# Mutating a minibinder against an Enterococcus DUF7336 protein

The target is a DUF7336 domain-containing protein from Enterococcus, and the sequence used here may be one domain of it.

Target sequence: MKNMYVVMANALVEFPDRAEAHINLIGVFDSEEKAKKAVIDYSYHHVADEHKDVQAEMAEGIADACQIKMIQLNQMQSDLELDYEAY

The starting binder, a 94-residue minibinder: MKEEVKRLVAEFFRLFRQYSEEERRRALEEFKRMAVEAFGLGPGDSAHALLERLLSAEPPQIREVASYVVRNLMKRDPERFIRVLEELVRRMAQ

Computed backbone of the complex, before any changes:
Amino acid sequence: MKNMYVVMANALVEFPDRAEAHINLIGVFDSEEKAKKAVIDYSYHHVADEHKDVQAEMAEGIADACQIKMIQLNQMQSDLELDYEAY
Amino acid sequence: MKEEVKRLVAEFFRLFRQYSEEERRRALEEFKRMAVEAFGLGPGDSAHALLERLLSAEPPQIREVASYVVRNLMKRDPERFIRVLEELVRRMAQ
Repeated sequence: MKNMYVVMANALVEFPDRAEAHINLIGVFDSEEKAKKAVIDYSYHHVADEHKDVQAEMAEGIADACQIKMIQLNQMQSDLELDYEAY
Repeated sequence: MKEEVKRLVAEFFRLFRQYSEEERRRALEEFKRMAVEAFGLGPGDSAHALLERLLSAEPPQIREVASYVVRNLMKRDPERFIRVLEELVRRMAQ
């Protein structure tokens, strides 16, 4: 059996009449180290165009909204719960 | 404290969605003013920069940028930030 690490980003999308909770799949990785690096890379990619004064704070916020779930390759995950909490 | 802030943020955005575009802009301006005053934020403070970014955010991004402000100010002083949010929501509901 092989452990895989699924990386997801939580988002709350505002519409004029409702809010929707979204979960974006960032990737699936074969080690926790790669998954953690992906969170970091995703966070900085998202803020690359932002002013230097806010980049670090925004990147930290994006990373906090990411989740890494360990699954086993080729196995059904009957009890996996995803978090979609956001402020 | 985290649950209370979530409730207040949800109420803020419930009221915010009912506002006109002008009222929304004024609500964000009021939020910045109150937060700057309550936390003594100077122009070089990262929270001040986040609040300025919030005021310049396009509508689909407002909730996202607000979450970064909330995260920052909650780390500094949760009780103080809750009081700011309570007062802001109270003013909006009038």

The target's site includes an acidic helical stretch with exposed hydrophobic residues, running from about Glu50 to Asp64, a strand-and-loop segment from Leu12 to Ala19, and the C-terminal Glu85 and Tyr87. All complexes here are computer models, and all binding outcomes are predictions drawn from them, not measurements.

Each step mutates the working design, the best binder so far, and is compared with it. Mutations always refer to the binder.

## Step 1: Leu50→Tyr + Glu64→His + Val70→Ile

Leu50, in helix 3, rests against target Val54 and Glu57. In helix 4, Val70 touches target Tyr87, while Glu64 has no consistent partner.

Predicted affinity decreases, and the mutations are dropped. The variant cannot be placed reliably on the target. The larger side chains at 50 and 70 may crowd the interface, but the three effects cannot be separated.

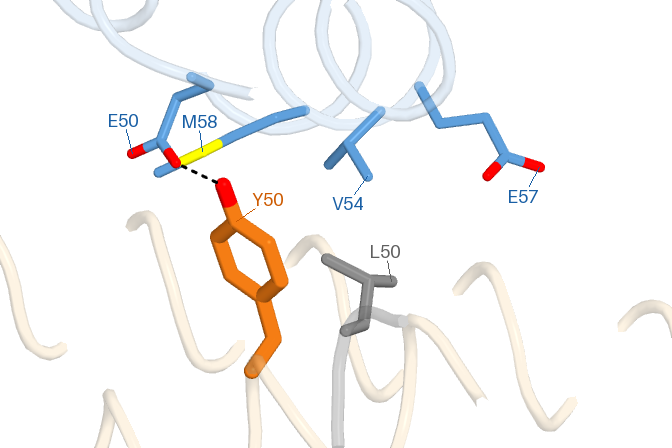
Leu50→Tyr near target Glu50, Val54, Glu57 and Met58, with the old side chain gray, the new one orange and target residues blue. In every panel, a dashed line is a polar contact in that particular model; only those that persist from model to model count as bonds in the text.

## Step 2: Gln61→Lys + Ile62→Val

Gln61 lies in the loop before helix 4, and Ile62 begins that helix. Neither keeps a regular contact with the target.

The pair is predicted to be deleterious and is not kept. The modeled binding position becomes uncertain, which the original contacts do not explain.

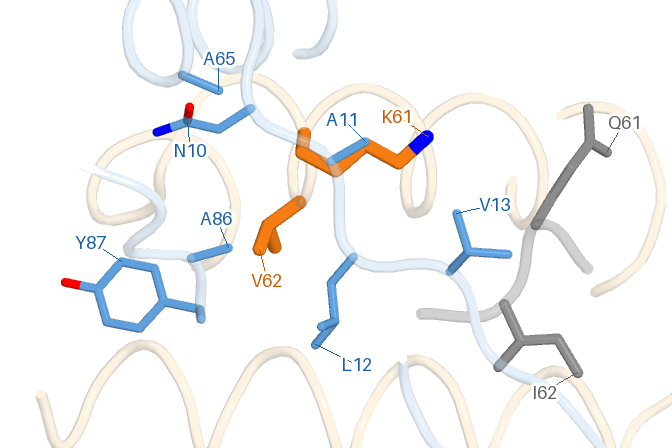
Gln61→Lys + Ile62→Val, with the variant overlaid on the earlier design's pose, near target Leu12, Val13, Ala86 and Tyr87.

## Step 3: Pro59→Phe + Pro60→Leu + Ile62→Val

Of these two loop prolines, only Pro60 reaches the target, grazing Glu14. Ile62 again has no partner.

The variant is expected to be a stronger binder and becomes the working design. Phe59 lies against target Pro16, Leu60 meets target Glu14 and Phe15, and Val62 remains out of contact. The larger hydrophobic side chains plausibly cover nonpolar surface that the prolines missed, though none is tested alone.

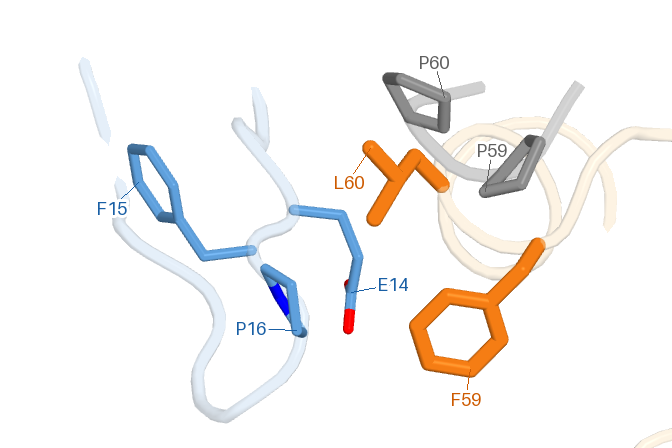
Pro60→Leu and Pro59→Phe beside target Glu14, Phe15 and Pro16.

## Step 4: Arg17→Thr + Arg63→Tyr

Both arginines form salt bridges with target Glu14. Arg17, in helix 1, also touches target Asp17 and Arg18. Arg63, in helix 4, lies against target Leu12 and hydrogen-bonds to the backbone of target Tyr87.

Predicted affinity decreases sharply, so the working design stands. No dependable binding arrangement emerges. Threonine may be too short at 17, or tyrosine too bulky at 63; the result does not show that either salt bridge is required.

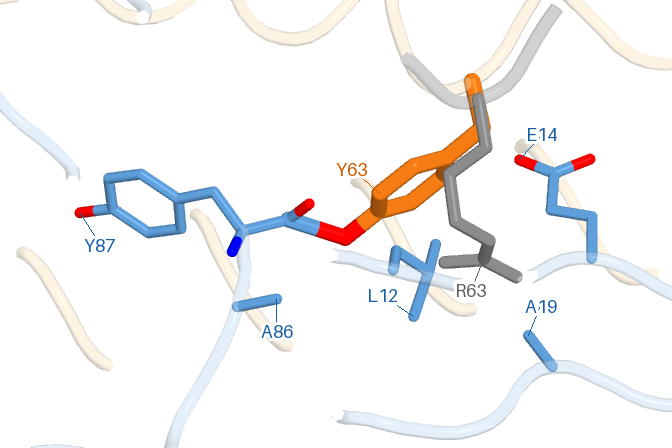
Arg63→Tyr among target Leu12, Glu14, Ala19, Ala86 and Tyr87.

## Step 5: Asn72→Pro

Asn72, in helix 4, hydrogen-bonds to target Glu57.

This mutation is predicted to be deleterious and is discarded. Pro72 still touches Glu57 but cannot donate a hydrogen bond. Binder Leu50 gains target Met58 and Leu60 gains target Pro16, while Val70 leaves target Tyr87. The missing bond is a likely cause, perhaps compounded by proline's tendency to distort helices.

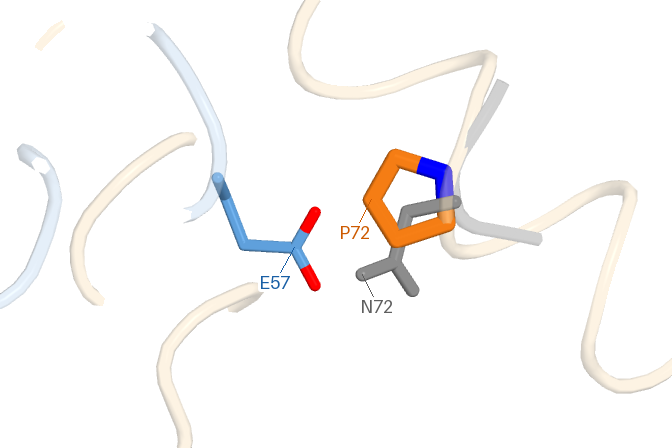
Asn72→Pro next to target Glu57.

## Step 6: Lys2→Gln + Phe59→Val + Leu60→His

Lys2, in helix 1, forms a salt bridge with target Glu85. Phe59 and Leu60 cover target Glu14, Phe15 and Pro16.

A weaker binder is expected, and the set is rejected. Gln2 has no lasting contact, and Val59 and His60 only brush Glu14. Losing the charge pair, the loop's hydrophobic contacts or both could account for this.

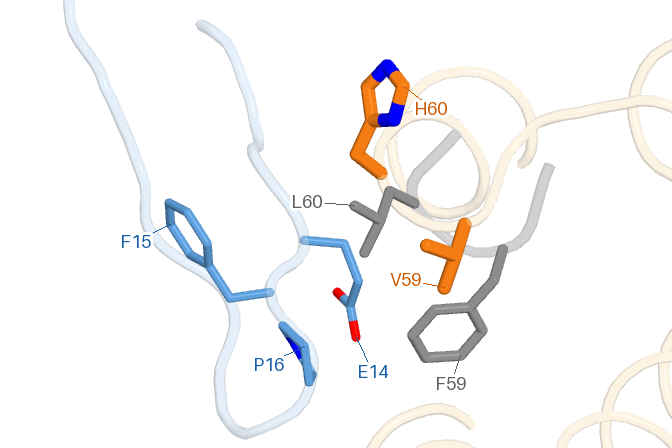
Leu60→His and Phe59→Val beside target Glu14, Phe15 and Pro16.

## Step 7: Leu50→Ala

Leu50 sits against Val54 and Glu57 on the target's helix.

This single mutation is predicted to be strongly deleterious, and leucine stays. The model no longer settles on a clear complex. Alanine probably leaves a gap over Val54. Together with the less decisive tyrosine result in step 1, this suggests a place for a medium-sized hydrophobic side chain.

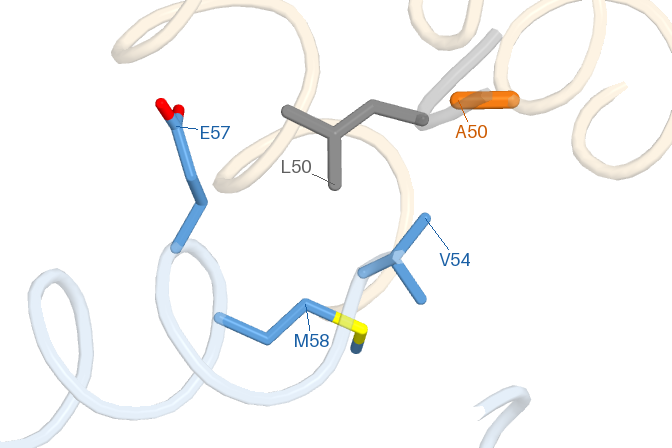
Leu50→Ala facing target Val54, Glu57 and Met58.

## Step 8: Val5→Asn + Arg17→Tyr

In helix 1, Val5 touches target Tyr87, while Arg17 pairs with target Glu14 and lies along target Asp17 and Arg18.

Predicted affinity decreases, and neither mutation is retained. Tyr17 hydrogen-bonds to Glu14 but lacks arginine's other contacts. Asn5 loses Tyr87, as do binder Val9 and Val70, although Leu60 gains target Pro16. Thinner hydrophobic cover on Tyr87 may matter, as may the change at 17.

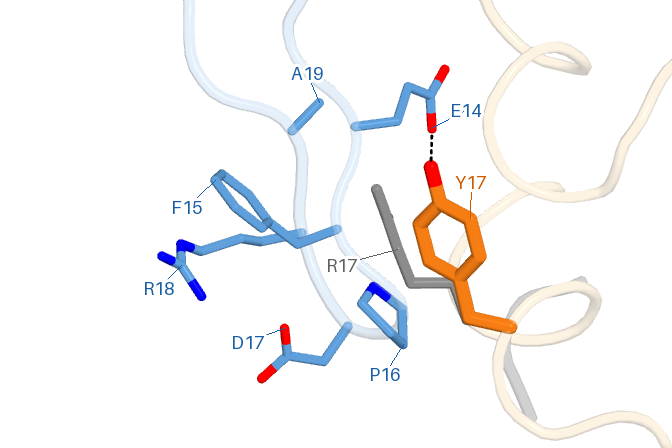
Arg17→Tyr beside the target segment from Glu14 to Ala19.

## Step 9: Ser46→Thr + Asn72→Gly

Both residues meet target Glu57, Ser46 by contact from helix 3 and Asn72 through its hydrogen bond.

The variant is expected to bind more weakly and is set aside. Thr46 keeps its contact, but Gly72 hardly reaches Glu57. Binder Arg71 picks up a salt bridge to Glu57 and Leu50 reaches target Met58, while contacts with target Asp17, Asp53 and Tyr87 are lost. As in step 5, the missing Asn72 hydrogen bond is a reasonable suspect, and glycine may also loosen the helix.

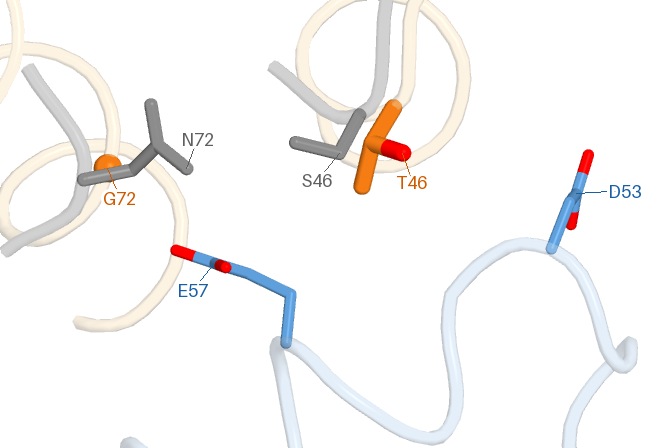
Ser46→Thr + Asn72→Gly near target Asp53 and Glu57.

## Step 10: Arg17→Gln + Phe59→Tyr + Leu60→Lys

All three residues engage the target's Glu14–Arg18 segment, Arg17 partly through charge and the loop pair through nonpolar contact.

The combination is predicted to be deleterious and is dropped. Its placement on the target is unreliable. A more polar loop may suit target Phe15 and Pro16 poorly, but Gln17 could also be responsible.

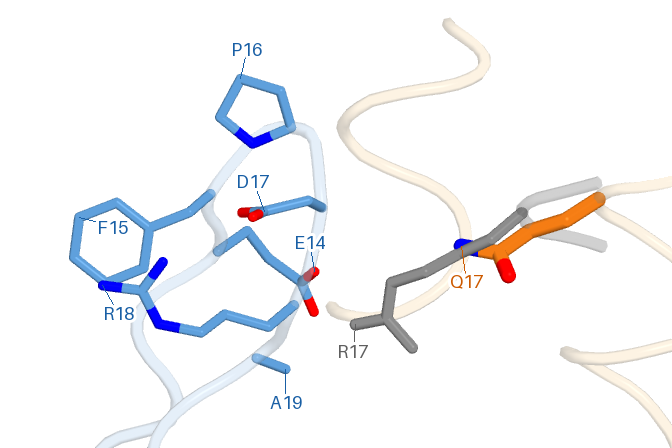
Arg17→Gln beside the target segment from Glu14 to Ala19.

## Step 11: Ala49→Asn + Val65→Ile

Ala49, in helix 3, touches target Asp53. Val65, in helix 4, has no stable partner.

Predicted affinity increases, and both mutations enter the working design. Asn49 keeps the contact with Asp53 and adds a hydrogen bond to its backbone, while Ile65 just reaches target Met58. The new bond is an attractive explanation, although the extra nonpolar bulk at 65 may contribute.

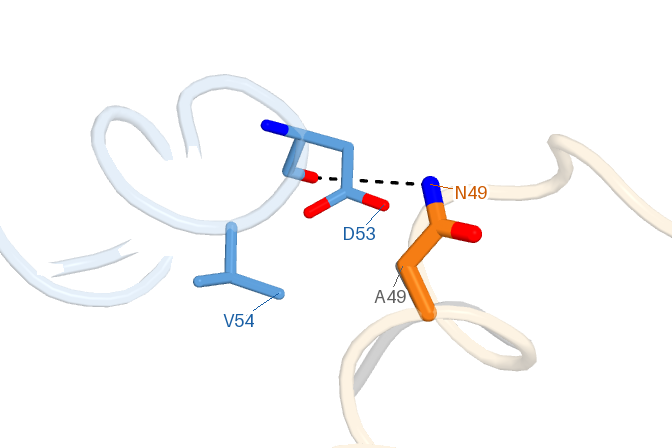
Ala49→Asn next to target Asp53 and Val54.

## Step 12: Asn49→Gln

Asn49 lies against target Asp53 and bonds to its backbone. Glutamine offers the same amide on a longer arm.

The result is expected to be a much weaker binder, so asparagine stays. Gln49 still hydrogen-bonds to Asp53, but no longer to its backbone. Binder Arg71 loses target Gly61, and Phe59 gains target Phe15. The extra methylene probably misplaces the amide and may nudge the helices out of position.

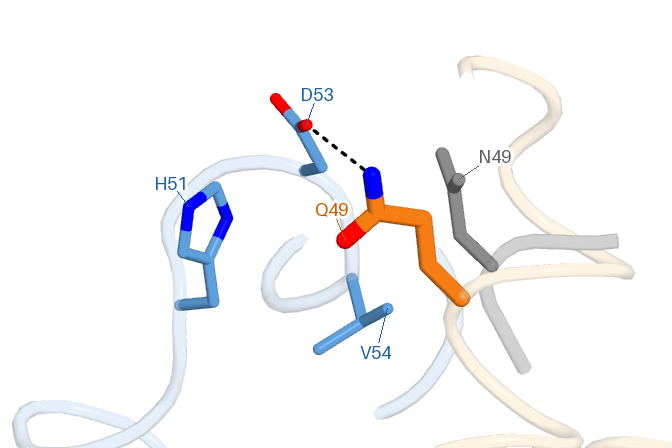
Asn49→Gln near target His51, Asp53 and Val54.

## Step 13: Leu60→Ile + Met74→Gln

In the current model, Leu60 lightly touches target Glu14, Phe15 and Pro16. Met74, in helix 4, grazes target Tyr87.

Predicted affinity decreases, leaving the working design unchanged. Ile60 only skims Glu14, and Gln74 makes no consistent contact. Binder Phe59 and Arg63 gain contacts, but Val5 leaves target Tyr87, Arg71 leaves target Gly61, and Lys75 loses its salt bridge to target Glu60. These scattered changes suggest a shift of the binder that cannot be assigned to either mutation.

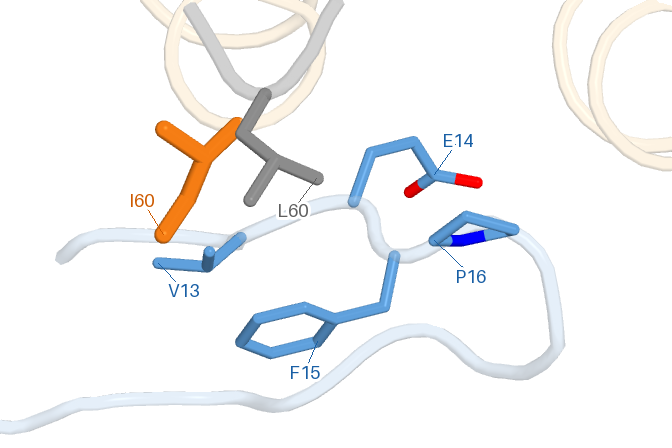
Leu60→Ile beside target Val13, Glu14, Phe15 and Pro16.

## Step 14: Lys6→Trp + Phe13→His + Arg17→Ser

All three lie in helix 1. Lys6 pairs with target Glu85 and touches target Ala86 and Tyr87. Phe13 brushes target Glu14, and Arg17 forms a salt bridge with Glu14 and contacts target Pro16.

The set is predicted to be deleterious and is not adopted. Trp6 only grazes Glu85, His13 and Ser17 lose their partners, and binder Val5 and Val70 leave Tyr87. Helix 1 appears to loosen its hold at both ends.

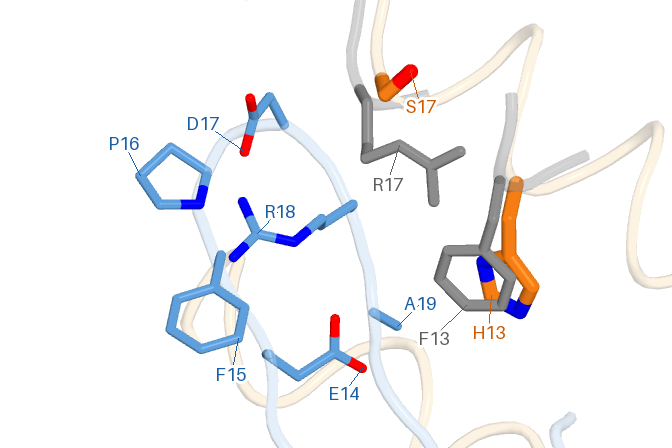
Arg17→Ser and Phe13→His beside the target segment from Glu14 to Ala19.

## Step 15: Arg53→Ile + Val70→Tyr

Arg53, in helix 3, forms a salt bridge with target Glu50. Val70 rests against target Tyr87.

Predicted affinity decreases markedly, and both mutations are discarded. Ile53 contacts target His51, Val54 and Met58, Tyr70 still meets Tyr87, and binder Arg17, Leu50 and Asn72 gain contacts. However, the salt bridge is gone and binder Asn49 loses target Asp53 entirely. The added contacts seem not to compensate for these polar anchors, though bulk at 70 could also be at fault.

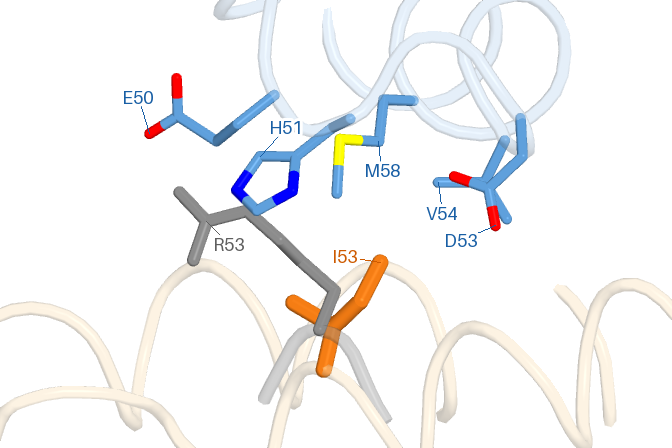
Arg53→Ile among target Glu50, His51, Asp53, Val54 and Met58.

## Step 16: Lys6→Gln + Arg71→Gly + Asn72→His

Lys6 pairs with target Glu85 and touches target Ala86 and Tyr87. In helix 4, Arg71 lies over target Gly61 and pairs with target Asp64, while Asn72 bonds to target Glu57.

A far weaker binder is expected, and the variant is rejected. No trustworthy model of its complex is obtained. Removing several partners of acidic residues at once, while putting glycine in a helix, offers more than one possible cause.

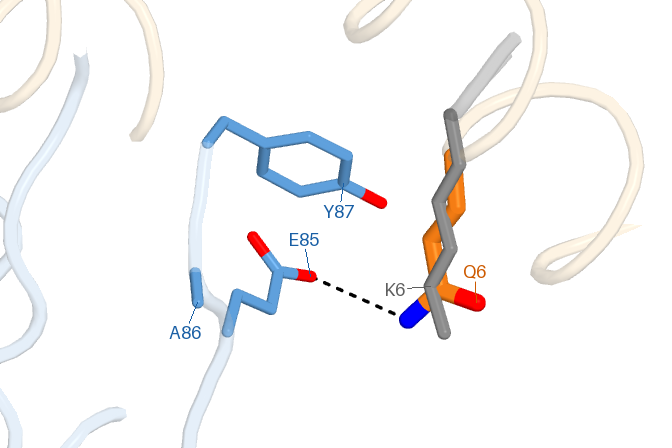
Lys6→Gln near target Glu85, Ala86 and Tyr87.

## Step 17: Arg63→Glu

Arg63 lies against target Leu12 and Glu14 and forms a salt bridge with the latter. The mutation reverses its charge.

It is predicted to be strongly beneficial and is carried forward. Glu63 keeps both neighbors, makes a backbone hydrogen bond with Glu14, and touches and hydrogen-bonds to target Tyr87. Binder Glu64 also gains a backbone hydrogen bond with Glu14, Ser67 reaches Tyr87, and Leu60 settles against target Pro16. In exchange, Val5 and Lys6 leave Tyr87, and Arg17 loses its salt bridge.

Glu63 sits close to the like-charged Glu14, so charge pairing would suggest the opposite outcome. The shorter side chain may let the start of helix 4 sit closer to the target strand, where the new hydrogen bonds outweigh the repulsion.

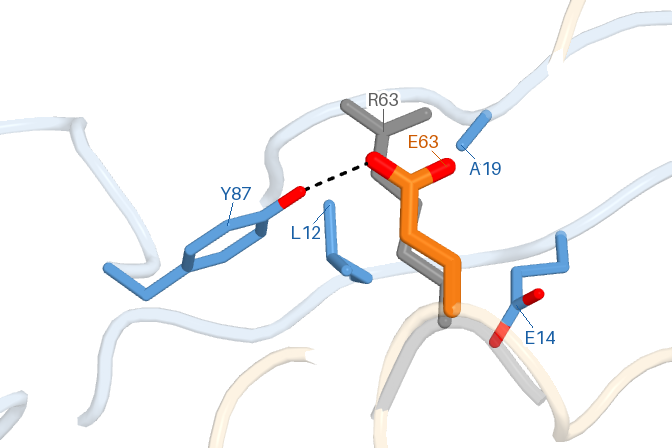
Arg63→Glu among target Leu12, Glu14, Ala19 and Tyr87.

## The resulting design

The best design carries Ala49→Asn + Pro59→Phe + Pro60→Leu + Ile62→Val + Arg63→Glu + Val65→Ile. Its interface is modeled with confidence, and it is expected to be a much stronger binder than the starting design.

Final sequence: MKEEVKRLVAEFFRLFRQYSEEERRRALEEFKRMAVEAFGLGPGDSAHNLLERLLSAEFLQVEEIASYVVRNLMKRDPERFIRVLEELVRRMAQ

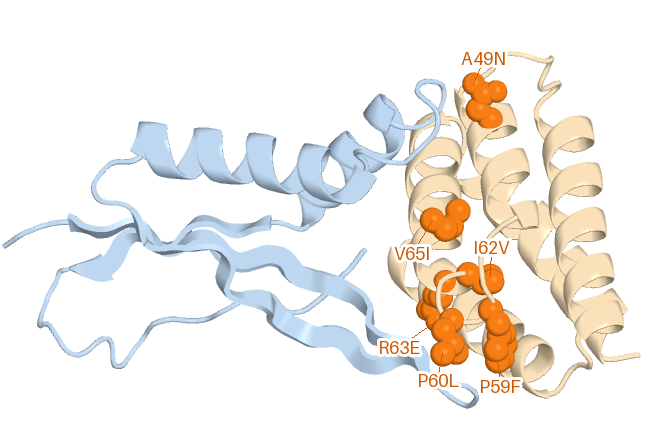
The whole final complex, with the target pale blue, the binder pale orange and side chains that differ from the start as orange spheres.

## What this target wants from a binder

Along the target's acidic helix, the predictions favor a hydrophobic core edged with well-placed polar groups. Binder Leu50 covers target Val54, and binder Tyr68, never varied, covers target Met58, Gly61 and Ile62. Binder Asn49 bonds to the backbone of target Asp53, and binder Asn72 to target Glu57. Binder Arg53 and Lys75 pair with target Glu50 and Glu60.

At the target's strand and loop, the predictions favor hydrophobic Phe59 and Leu60 over target Phe15 and Pro16, and glutamate at binder position 63, bonded to target Glu14 and Tyr87. Binder Lys2 and Lys6 pair with target Glu85, and Val9 and Ser67 flank Tyr87. Arginine looks worth keeping at binder position 17, although its replacements all came with other mutations.

Single mutations argue against shrinking Leu50 to alanine, lengthening Asn49 to glutamine or putting proline at 72. Combined mutations argue more tentatively against polar residues at 59 and 60, larger ones at 70, and removing the positive charges at 2, 6, 53 and 71. Beside target Glu14, however, the predictions favor close fit and backbone hydrogen bonding over a salt bridge.